A methionine on one of the helices of UPF0102 protein H0V76_00770, from Acidobacteriota, offers a flexible, oily side chain for a binder to gather around. Beside it lie a phenylalanine and a stretch of strand rich in hydrophobic residues. Here an 80-residue minibinder is varied against that site, with a script choosing the substitutions and applying each round to the best version so far, the working design. However plausible they look, all the structures and binding effects below are computed, not measured.

The target sequence: MLQELGISKQDSRPQRVSSSELGVKGEAMAAKRLEADGYRLVLSNFKVPIGRNTKGVQVTGEIDIVALDGETLCFVEVKTRRKRDFGGPLTAVDRRKQRQITRTARGYRQMFGVWAMPYRFDVVTVVLRKGEPAEIEIVKGFWSEQKFRKQRWSGDNAWSG

The starting binder: MLSEKRKKLIEEQIEKLEAVVPGLKSSLSRSELFVLIDLALSSEINPDYFASFSVEEIAIIAQNAKKYYKKYYGDEYDNQ

Folding the sequences together gives this model.
Amino acid sequence: MLQELGISKQDSRPQRVSSSELGVKGEAMAAKRLEADGYRLVLSNFKVPIGRNTKGVQVTGEIDIVALDGETLCFVEVKTRRKRDFGGPLTAVDRRKQRQITRTARGYRQMFGVWAMPYRFDVVTVVLRKGEPAEIEIVKGFWSEQKFRKQRWSGDNAWSG
Amino acid sequence: MLSEKRKKLIEEQIEKLEAVVPGLKSSLSRSELFVLIDLALSSEINPDYFASFSVEEIAIIAQNAKKYYKKYYGDEYDNQ
Repeated sequence: MLQELGISKQDSRPQRVSSSELGVKGEAMAAKRLEADGYRLVLSNFKVPIGRNTKGVQVTGEIDIVALDGETLCFVEVKTRRKRDFGGPLTAVDRRKQRQITRTARGYRQMFGVWAMPYRFDVVTVVLRKGEPAEIEIVKGFWSEQKFRKQRWSGDNAWSG
Repeated sequence: MLSEKRKKLIEEQIEKLEAVVPGLKSSLSRSELFVLIDLALSSEINPDYFASFSVEEIAIIAQNAKKYYKKYYGDEYDNQ
């Protein structure tokens, strides 16, 4: 019964004011590409607390784009790079970031009551090219939550329980 | 931590949402409304997004969000 129909109207982010103009531009391009590929956008920039770090500081999780690919709830990370800065593979989302997004997605699913929905973690890469259209790739299912269920969120001394 | 400026902004947005979803203030507690609006503002979501939901659906989301907030913020939002 969720009215997910209007989410494309909710993908209008505030005009950028941040120092990350590259990231804002890339997210807009990623959103358009996702829609062109048939995704329905649900929310952008979802933010909730996900715990405290070892220094006691509250950590805020963030998901760039929440979208639907058919009936699958997708938590999307957008990576934007210039062609000359990009020498490596699409795997720029490090393990710590993946863990943070996974925890944030749990918060989303709890708040919106969608625990039973199939879900997935996707990455969209945006490579900006001089005088040419950006190269945009969607990588479906880049990682899974199961990767993190048996590990403690502590980094160095994770113990199975 | 809720500043006085943040609280006033939230209160303004609650009134705006009530105008487009009549019955919201009578169906949800004040703390539930505060959490719902704070979540939207923190995520840069226009609170009018919730107008696409029924009051019943909004109440469920707000109840769940309040539980989530309590885990991380304690009683800060309960006294609104």

At the outset, the binder's Leu39, Asn64, Ala65, Tyr68 and Tyr69 surround that methionine, the target's Met111. The binder's Tyr68, Tyr72 and Tyr73, all on helix 4, lie against the target's Pro49.

## Round 1: Two loop positions

What does Ser43→Ala + Phe53→Leu do? Predicted binding is stronger, and this becomes the working design. The binder's Ser43 rested on the target's Phe46 and hydrogen-bonded to its Lys47 backbone, whereas alanine only grazes that stretch. The binder shifts, bringing its Leu39 onto target Phe112 and its Glu44 into hydrogen bonds with target Ser44, while its Asn64 and Tyr72 lose hydrogen bonds. Position 53 has no lasting contact. The new seating may explain the gain, but neither substitution can be credited alone.

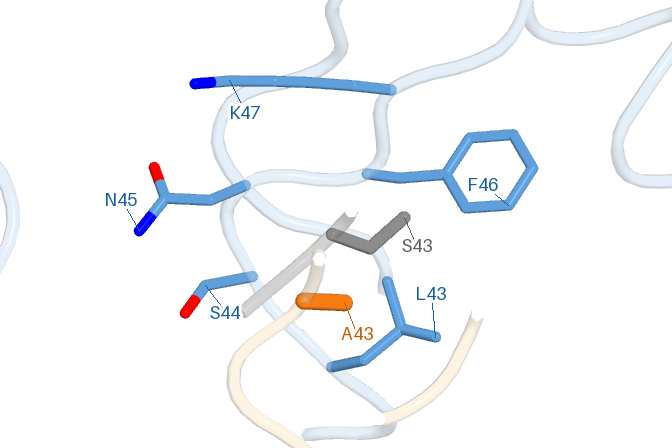
Ser43→Ala beside target residues Leu43 to Lys47, with the old side chain gray, the new one orange and the target blue. The close-ups each come from a single predicted structure, whose polar contacts are dashed; some don't hold up in repeat predictions, and the text doesn't count them.

## Round 2: Glutamate and threonine

How does Ile45→Glu + Tyr68→Thr fare? It makes predicted binding far weaker and is discarded. The binder's loop residue Ile45 only brushed the target, but its Tyr68 lay against target Val48, Pro49, Gly107, Gln110 and Met111 and hydrogen-bonded to the Pro49 backbone. Threonine is probably too short to bridge strand and helix that way, though the variant cannot be placed reliably enough to check.

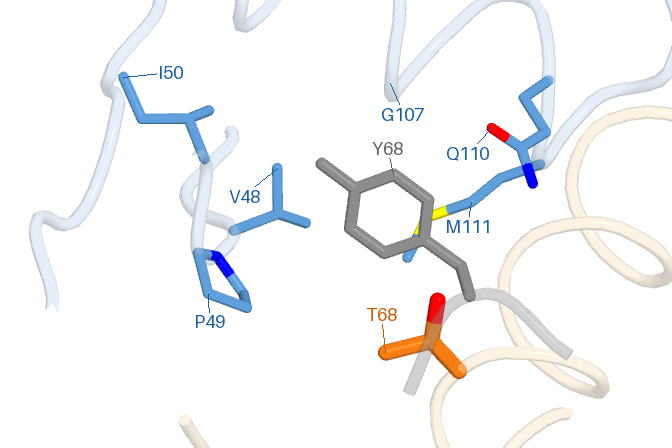
Tyr68→Thr, overlaid on the earlier pose, near target Val48, Pro49 and Met111.

## Round 3: Less polar side chains

What follows from Glu44→Ala + Asn64→Val? Predicted binding is far weaker, so both are dropped. The binder's Glu44 hydrogen-bonded to target Ser44, and its Asn64 leaned on target Met111. Alanine has no polar side chain and valine is awkward in helices, but without a dependable model of the complex the cause stays open.

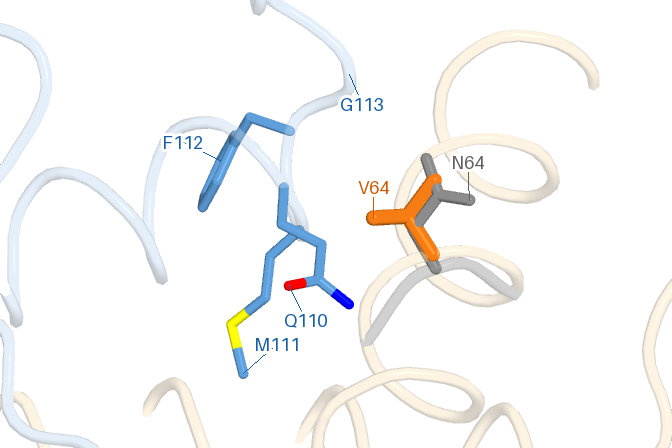
Asn64→Val, overlaid on the earlier pose, beside target Gln110 to Gly113.

## Round 4: Glycine and asparagine

And Ile37→Gly + Glu44→Asn? This pair gives stronger predicted binding and is carried forward. Position 37, in helix 2, stays clear of the target. Asn44 keeps the backbone hydrogen bond to target Ser44, while the binder's Ser42 gains one to target Lys47 and its Ala43 settles onto target Phe46. A closer fit along the strand is a reasonable explanation, whichever substitution produces it.

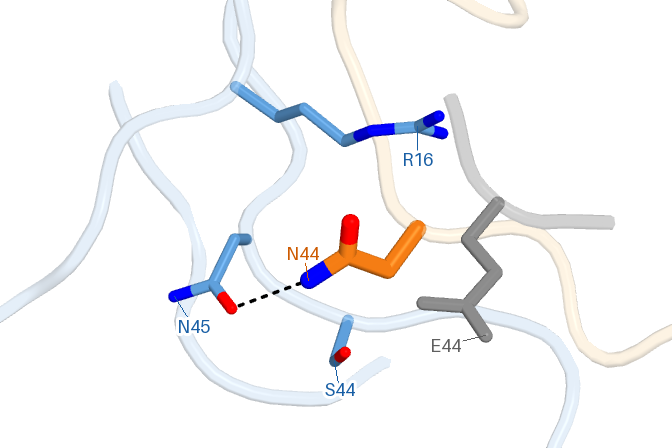
Glu44→Asn with target Arg16, Ser44 and Asn45.

## Round 5: Arginine and tyrosine

Does Ser27→Arg + Phe34→Tyr change anything? Predicted binding is about the same, and the working design stands. Neither loop position 27 nor helix 2 position 34 holds a contact with the target before or after, which probably explains the indifference.

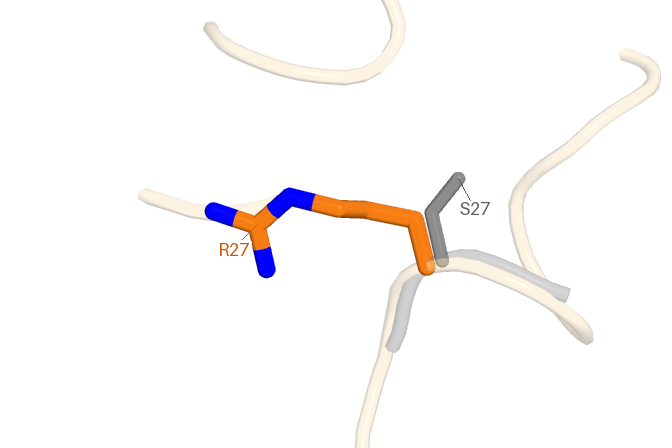
Ser27→Arg, with the old binder overlaid on the new pose and no target residue near enough to draw.

## Round 6: One ring in, one out

What about Asn44→Phe + Tyr49→Met? The result is much weaker predicted binding, and the pair is set aside. Phe44 touches target Asn45 but lacks the backbone bond to target Ser44, and the binder's Ser42 loses its bond too. In helix 3, Tyr49 covered target Arg40, Val42 and Leu68, whereas methionine meets Val42 and Phe112. The new greasy contacts apparently cannot replace what is lost.

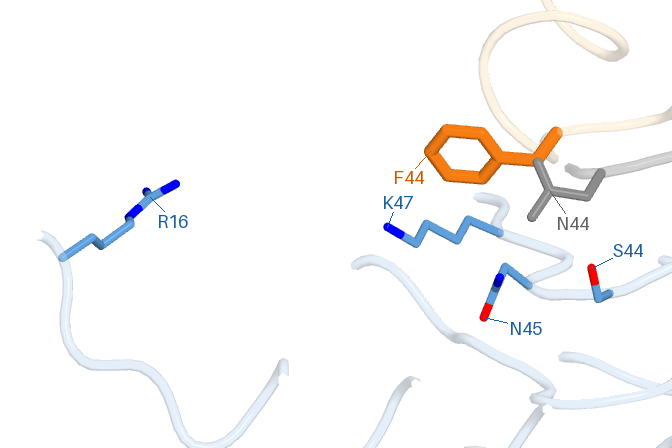
Asn44→Phe with target Arg16, Ser44, Asn45 and Lys47.

## Round 7: Helices 2 and 4

Where does Ser42→Asn + Tyr72→Leu lead? To far weaker predicted binding, so it is not kept. Leu72 still meets the target's Pro49 and Ile50, but Asn42 lacks serine's backbone bond to target Lys47. The binder moves, and its Leu39 leaves target Phe46 and Phe112. That rearrangement may be the cost, though either substitution could drive it.

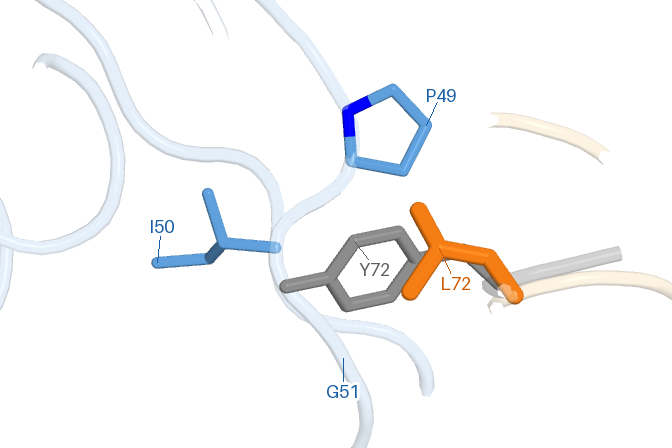
Tyr72→Leu near target Pro49, Ile50 and Gly51, with the old binder overlaid on the new pose.

## Round 8: Glutamine and histidine

How does the design take Arg6→Gln + Tyr68→His? Binding is predicted to be far weaker, and the variant is dropped. Position 6, in helix 1, makes no stable contact. His68 retains the hydrogen bond to the target's Pro49 backbone and touches Val48 and Met111, but no longer sits snugly against Pro49, Gly107 or Gln110, and the binder shifts. This suggests that tyrosine's larger surface matters beyond its hydrogen bond.

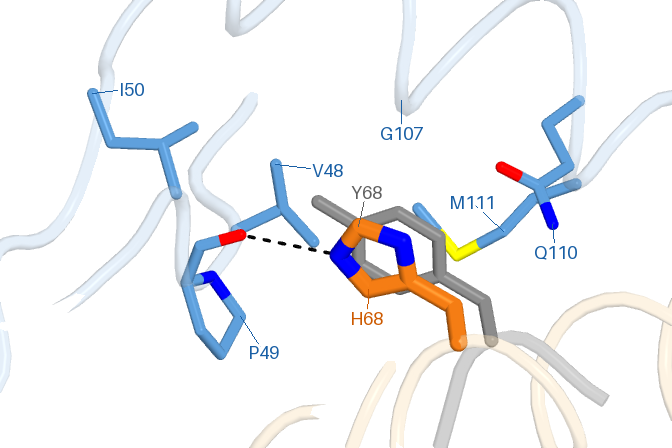
Tyr68→His among target Val48, Pro49, Gly107, Gln110 and Met111.

## Round 9: Neighbours on helix 4

What happens with Ile61→Trp + Asn64→Val? Predicted binding is again far weaker, leaving the working design unchanged. The binder's Ile61 rested on target Phe112 and its Asn64 on target Met111, while the variant finds no trustworthy placement. Tryptophan may crowd the site, but Val64 is also suspect, having appeared in round 3.

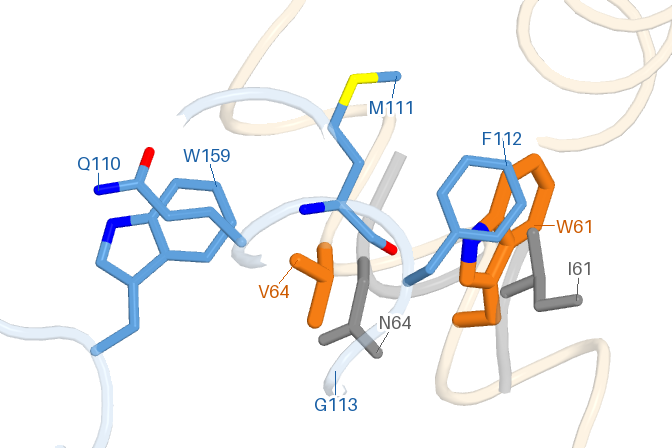
Ile61→Trp + Asn64→Val near target Met111, Phe112 and Trp159.

## Round 10: Isoleucine and aspartate

What is the effect of Ala40→Ile + Asn46→Asp? Predicted binding is weaker, and neither is retained. The binder's loop residue Asn46 hydrogen-bonded to the backbones of target Leu41 and Val42, whereas aspartate merely skims target Leu43. Position 40 stays out of contact. The binder shifts and finds other hydrogen bonds, but its Leu39 loses both target phenylalanines. Aspartate's charge may be unwelcome beside this hydrophobic strand.

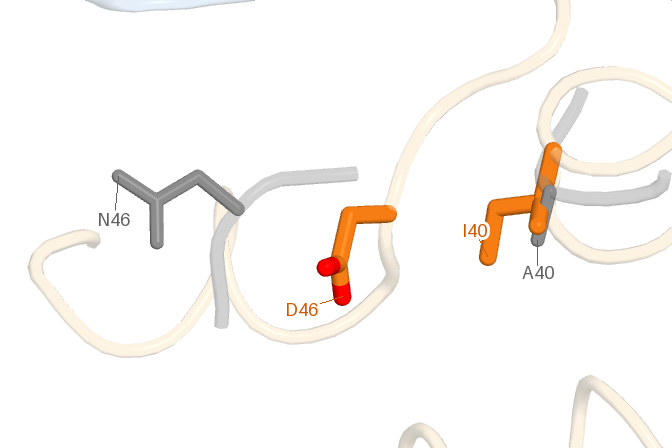
Ala40→Ile + Asn46→Asp, with the old binder overlaid on the new pose and no target residue within drawing range.

## Round 11: Two leucines

Does Leu2→Ile + Leu41→Phe make a difference? Predicted binding holds level, so the working design stays. Neither binder leucine engaged the target. Now Ile2 reaches target Arg13, and Phe41 lies against target Arg16 with a backbone hydrogen bond. These gains may be offset as the binder's Ser42 and Ala43 let go of target Lys47 and Phe46.

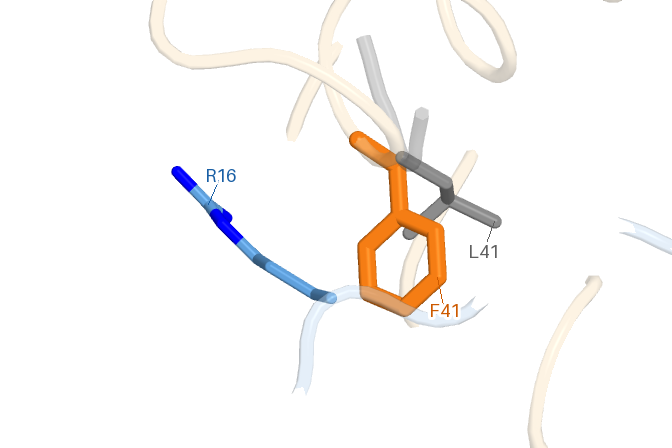
The binder's Leu41→Phe beside target Arg16.

## Round 12: Trading tyrosines

What comes of Arg6→Tyr + Tyr72→Asn? Predicted binding is essentially unchanged, and the pair is not adopted. Tyr6 picks up target Arg13. Asn72 gives up target Ile50 but keeps Pro49 and adds a backbone hydrogen bond to Gln58. A ring at binder position 72 seems dispensable, at least in this combination.

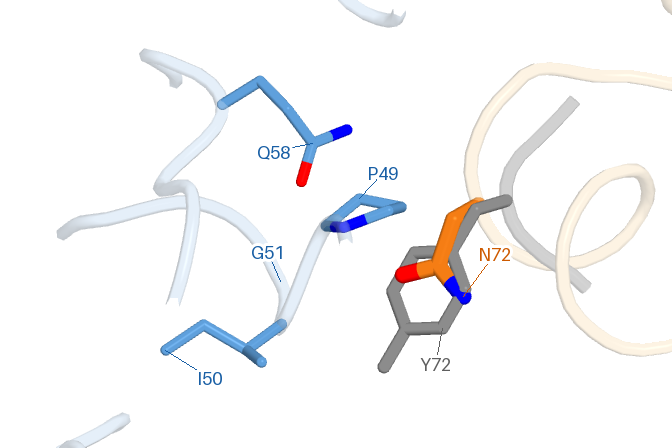
Tyr72→Asn with target Pro49, Ile50, Gly51 and Gln58.

## Round 13: Histidine and valine

How about Leu41→His + Asn46→Val? There is little change in predicted binding, and none to the working design. His41 reaches target Arg16, while the binder's Ser42 and Ala43 lose contacts. Val46 cannot make asparagine's side-chain hydrogen bond, yet it stays against target Leu41 and Val42 and keeps the backbone bond to Val42. Compared with aspartate in round 10, this hints that the backbone pairing matters more than the amide.

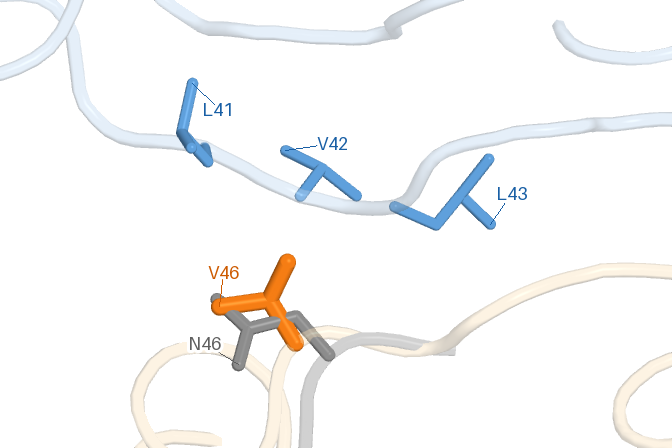
Asn46→Val against target Leu41, Val42 and Leu43.

## Round 14: Charge and bulk

What does Arg6→Glu + Ala65→Leu bring? Weaker predicted binding, so it is passed over. Position 6 remains off the interface, and Leu65 touches target Met111 as alanine did. Farther away, the binder's Ala43 leaves target Leu43 and Phe46, and its Ser42 trades target Lys47 for Asn45. The local contacts do not explain the decline.

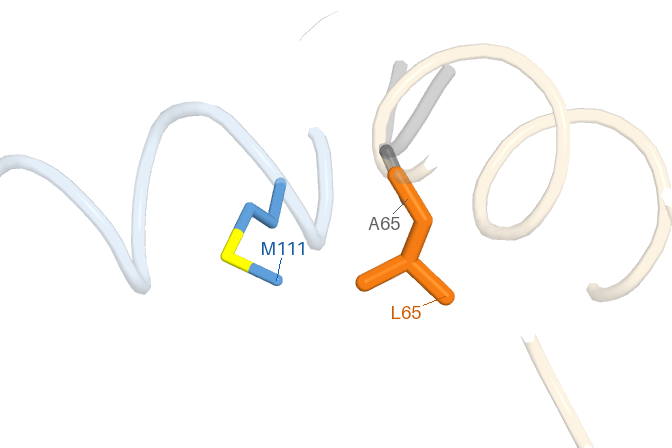
Ala65→Leu beside target Met111.

## Round 15: Around the methionine

How does Leu39→Ile + Asn64→Arg turn out? Predicted binding comes out weaker, and the working design remains. From helix 2, Leu39 spanned the target's Phe46, Met111 and Phe112, but isoleucine reaches only Met111. Arg64 keeps Met111 and adds target Gly113, while the binder's Ser42 and Ala43 lose their hold. Isoleucine branches closer to the backbone and may fit this patch less well, although arginine could share the blame.

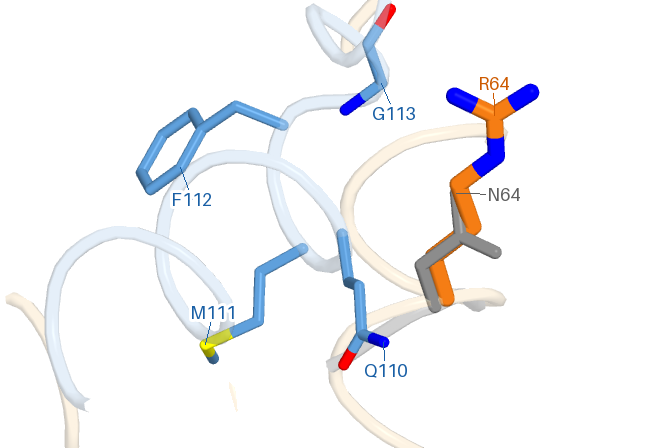
Asn64→Arg near target Gln110 to Gly113, with the old binder overlaid on the new pose.

## Round 16: Helices 3 and 4

What of Phe50→Asn + Ala65→Ile? Predicted binding stays about where it was, and the pair is left behind. Asn50 loses phenylalanine's contact with target Phe112, and Ile65 still meets target Met111. The binder's Ser42 and Ala43 lose the same contacts as in round 14, though Ser42 now also leans on target Gln15 and Lys47. Bulk at position 65 alone therefore seems a poor explanation for that earlier result.

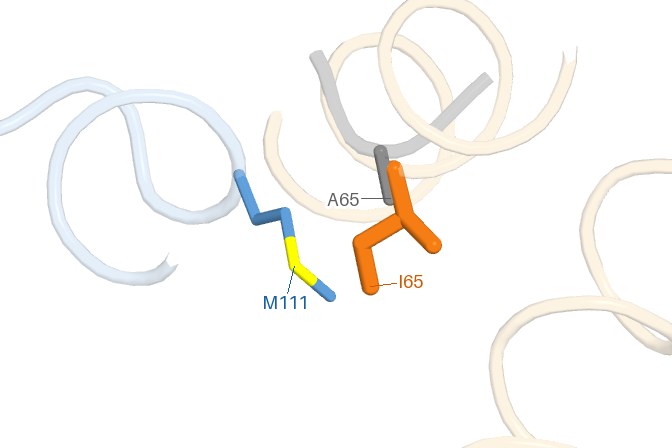
Ala65→Ile beside target Met111.

## Round 17: Back to the loop

What does Ala43→Ser + Asn44→Lys do to the design? It leaves predicted binding much the same and is not taken up. Ser43 touches target Phe46 and hydrogen-bonds to the Lys47 backbone, perhaps compensating for the bond that the binder's Ser42 loses. Lys44 pairs with the target's Ser44 backbone, as glutamate and asparagine did, so that bond appears to tolerate either charge.

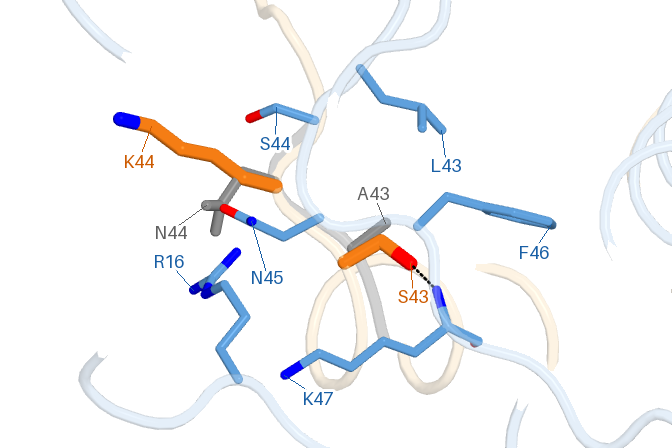
Ala43→Ser + Asn44→Lys with target Arg16 and Leu43 to Lys47.

## Round 18: Aspartate and valine

And Tyr68→Asp + Tyr77→Val? Predicted binding is far weaker, and both are rejected. Tyr77, in helix 5, had no persistent contact, while Tyr68 bridged the target's Pro49 and Met111. No reliable arrangement emerges for the variant, but a short, charged side chain is probably ill suited to that largely nonpolar space.

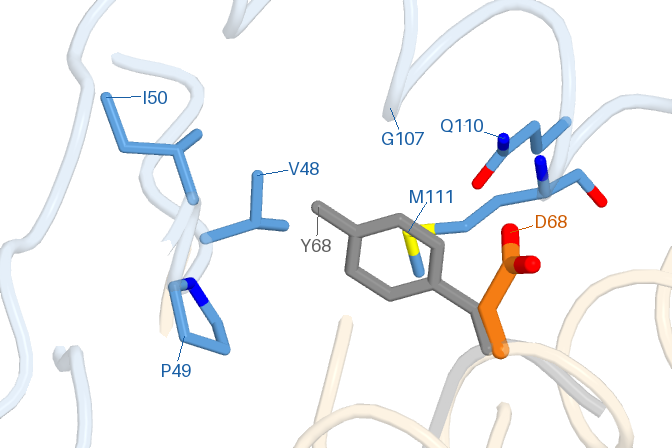
Tyr68→Asp, overlaid on the earlier pose, near target Val48, Pro49 and Met111.

## What the target asks for

The best design is the one from round 4, carrying Ile37→Gly + Ser43→Ala + Glu44→Asn + Phe53→Leu. Its predicted binding is far stronger than the starting binder's, and its interface is modelled with confidence.

Its sequence: MLSEKRKKLIEEQIEKLEAVVPGLKSSLSRSELFVLGDLALSANINPDYFASLSVEEIAIIAQNAKKYYKKYYGDEYDNQ

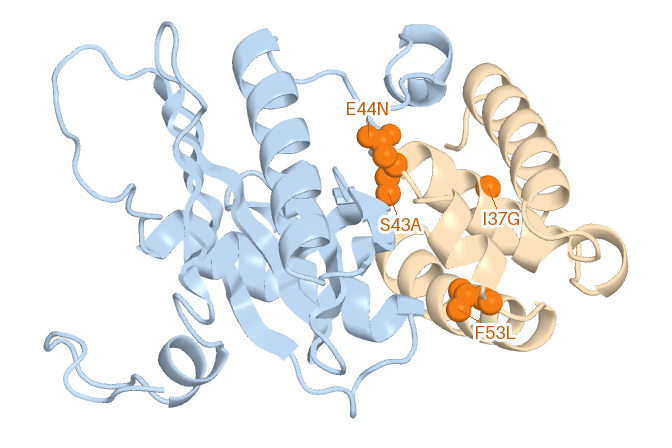
The whole final complex, with the target pale blue, the binder pale orange and the side chains that differ from the start as orange spheres.

The predictions favor a hydrophobic cradle for the target's Met111 and Phe112, built from the binder's Leu39, Ile61, Ala65, Tyr68 and Tyr69. Tyrosine at 68 has the best support, offering a broad ring and a hydrogen bond to target Pro49. Every variant replacing it has far weaker predicted binding, though each carries a second substitution. Leucine at 39 and asparagine at 64 also look worth keeping.

They also favor backbone pairing, with binder positions 42, 44 and 46 bonded to target Lys47, Ser44 and Val42. Serine at 42, a small residue at 43, a polar one at 44 and an uncharged one at 46 suit this arrangement, with the binder's Tyr49 covering target Val42 nearby. Extra contacts with the target's Arg13 or Arg16 bring no net predicted gain.

The changes to avoid, on this computed evidence, are smaller residues at binder position 68, valine at 64, aspartate at 46, nonpolar residues at 44, and those that pull the binder's Leu39 away from both target phenylalanines.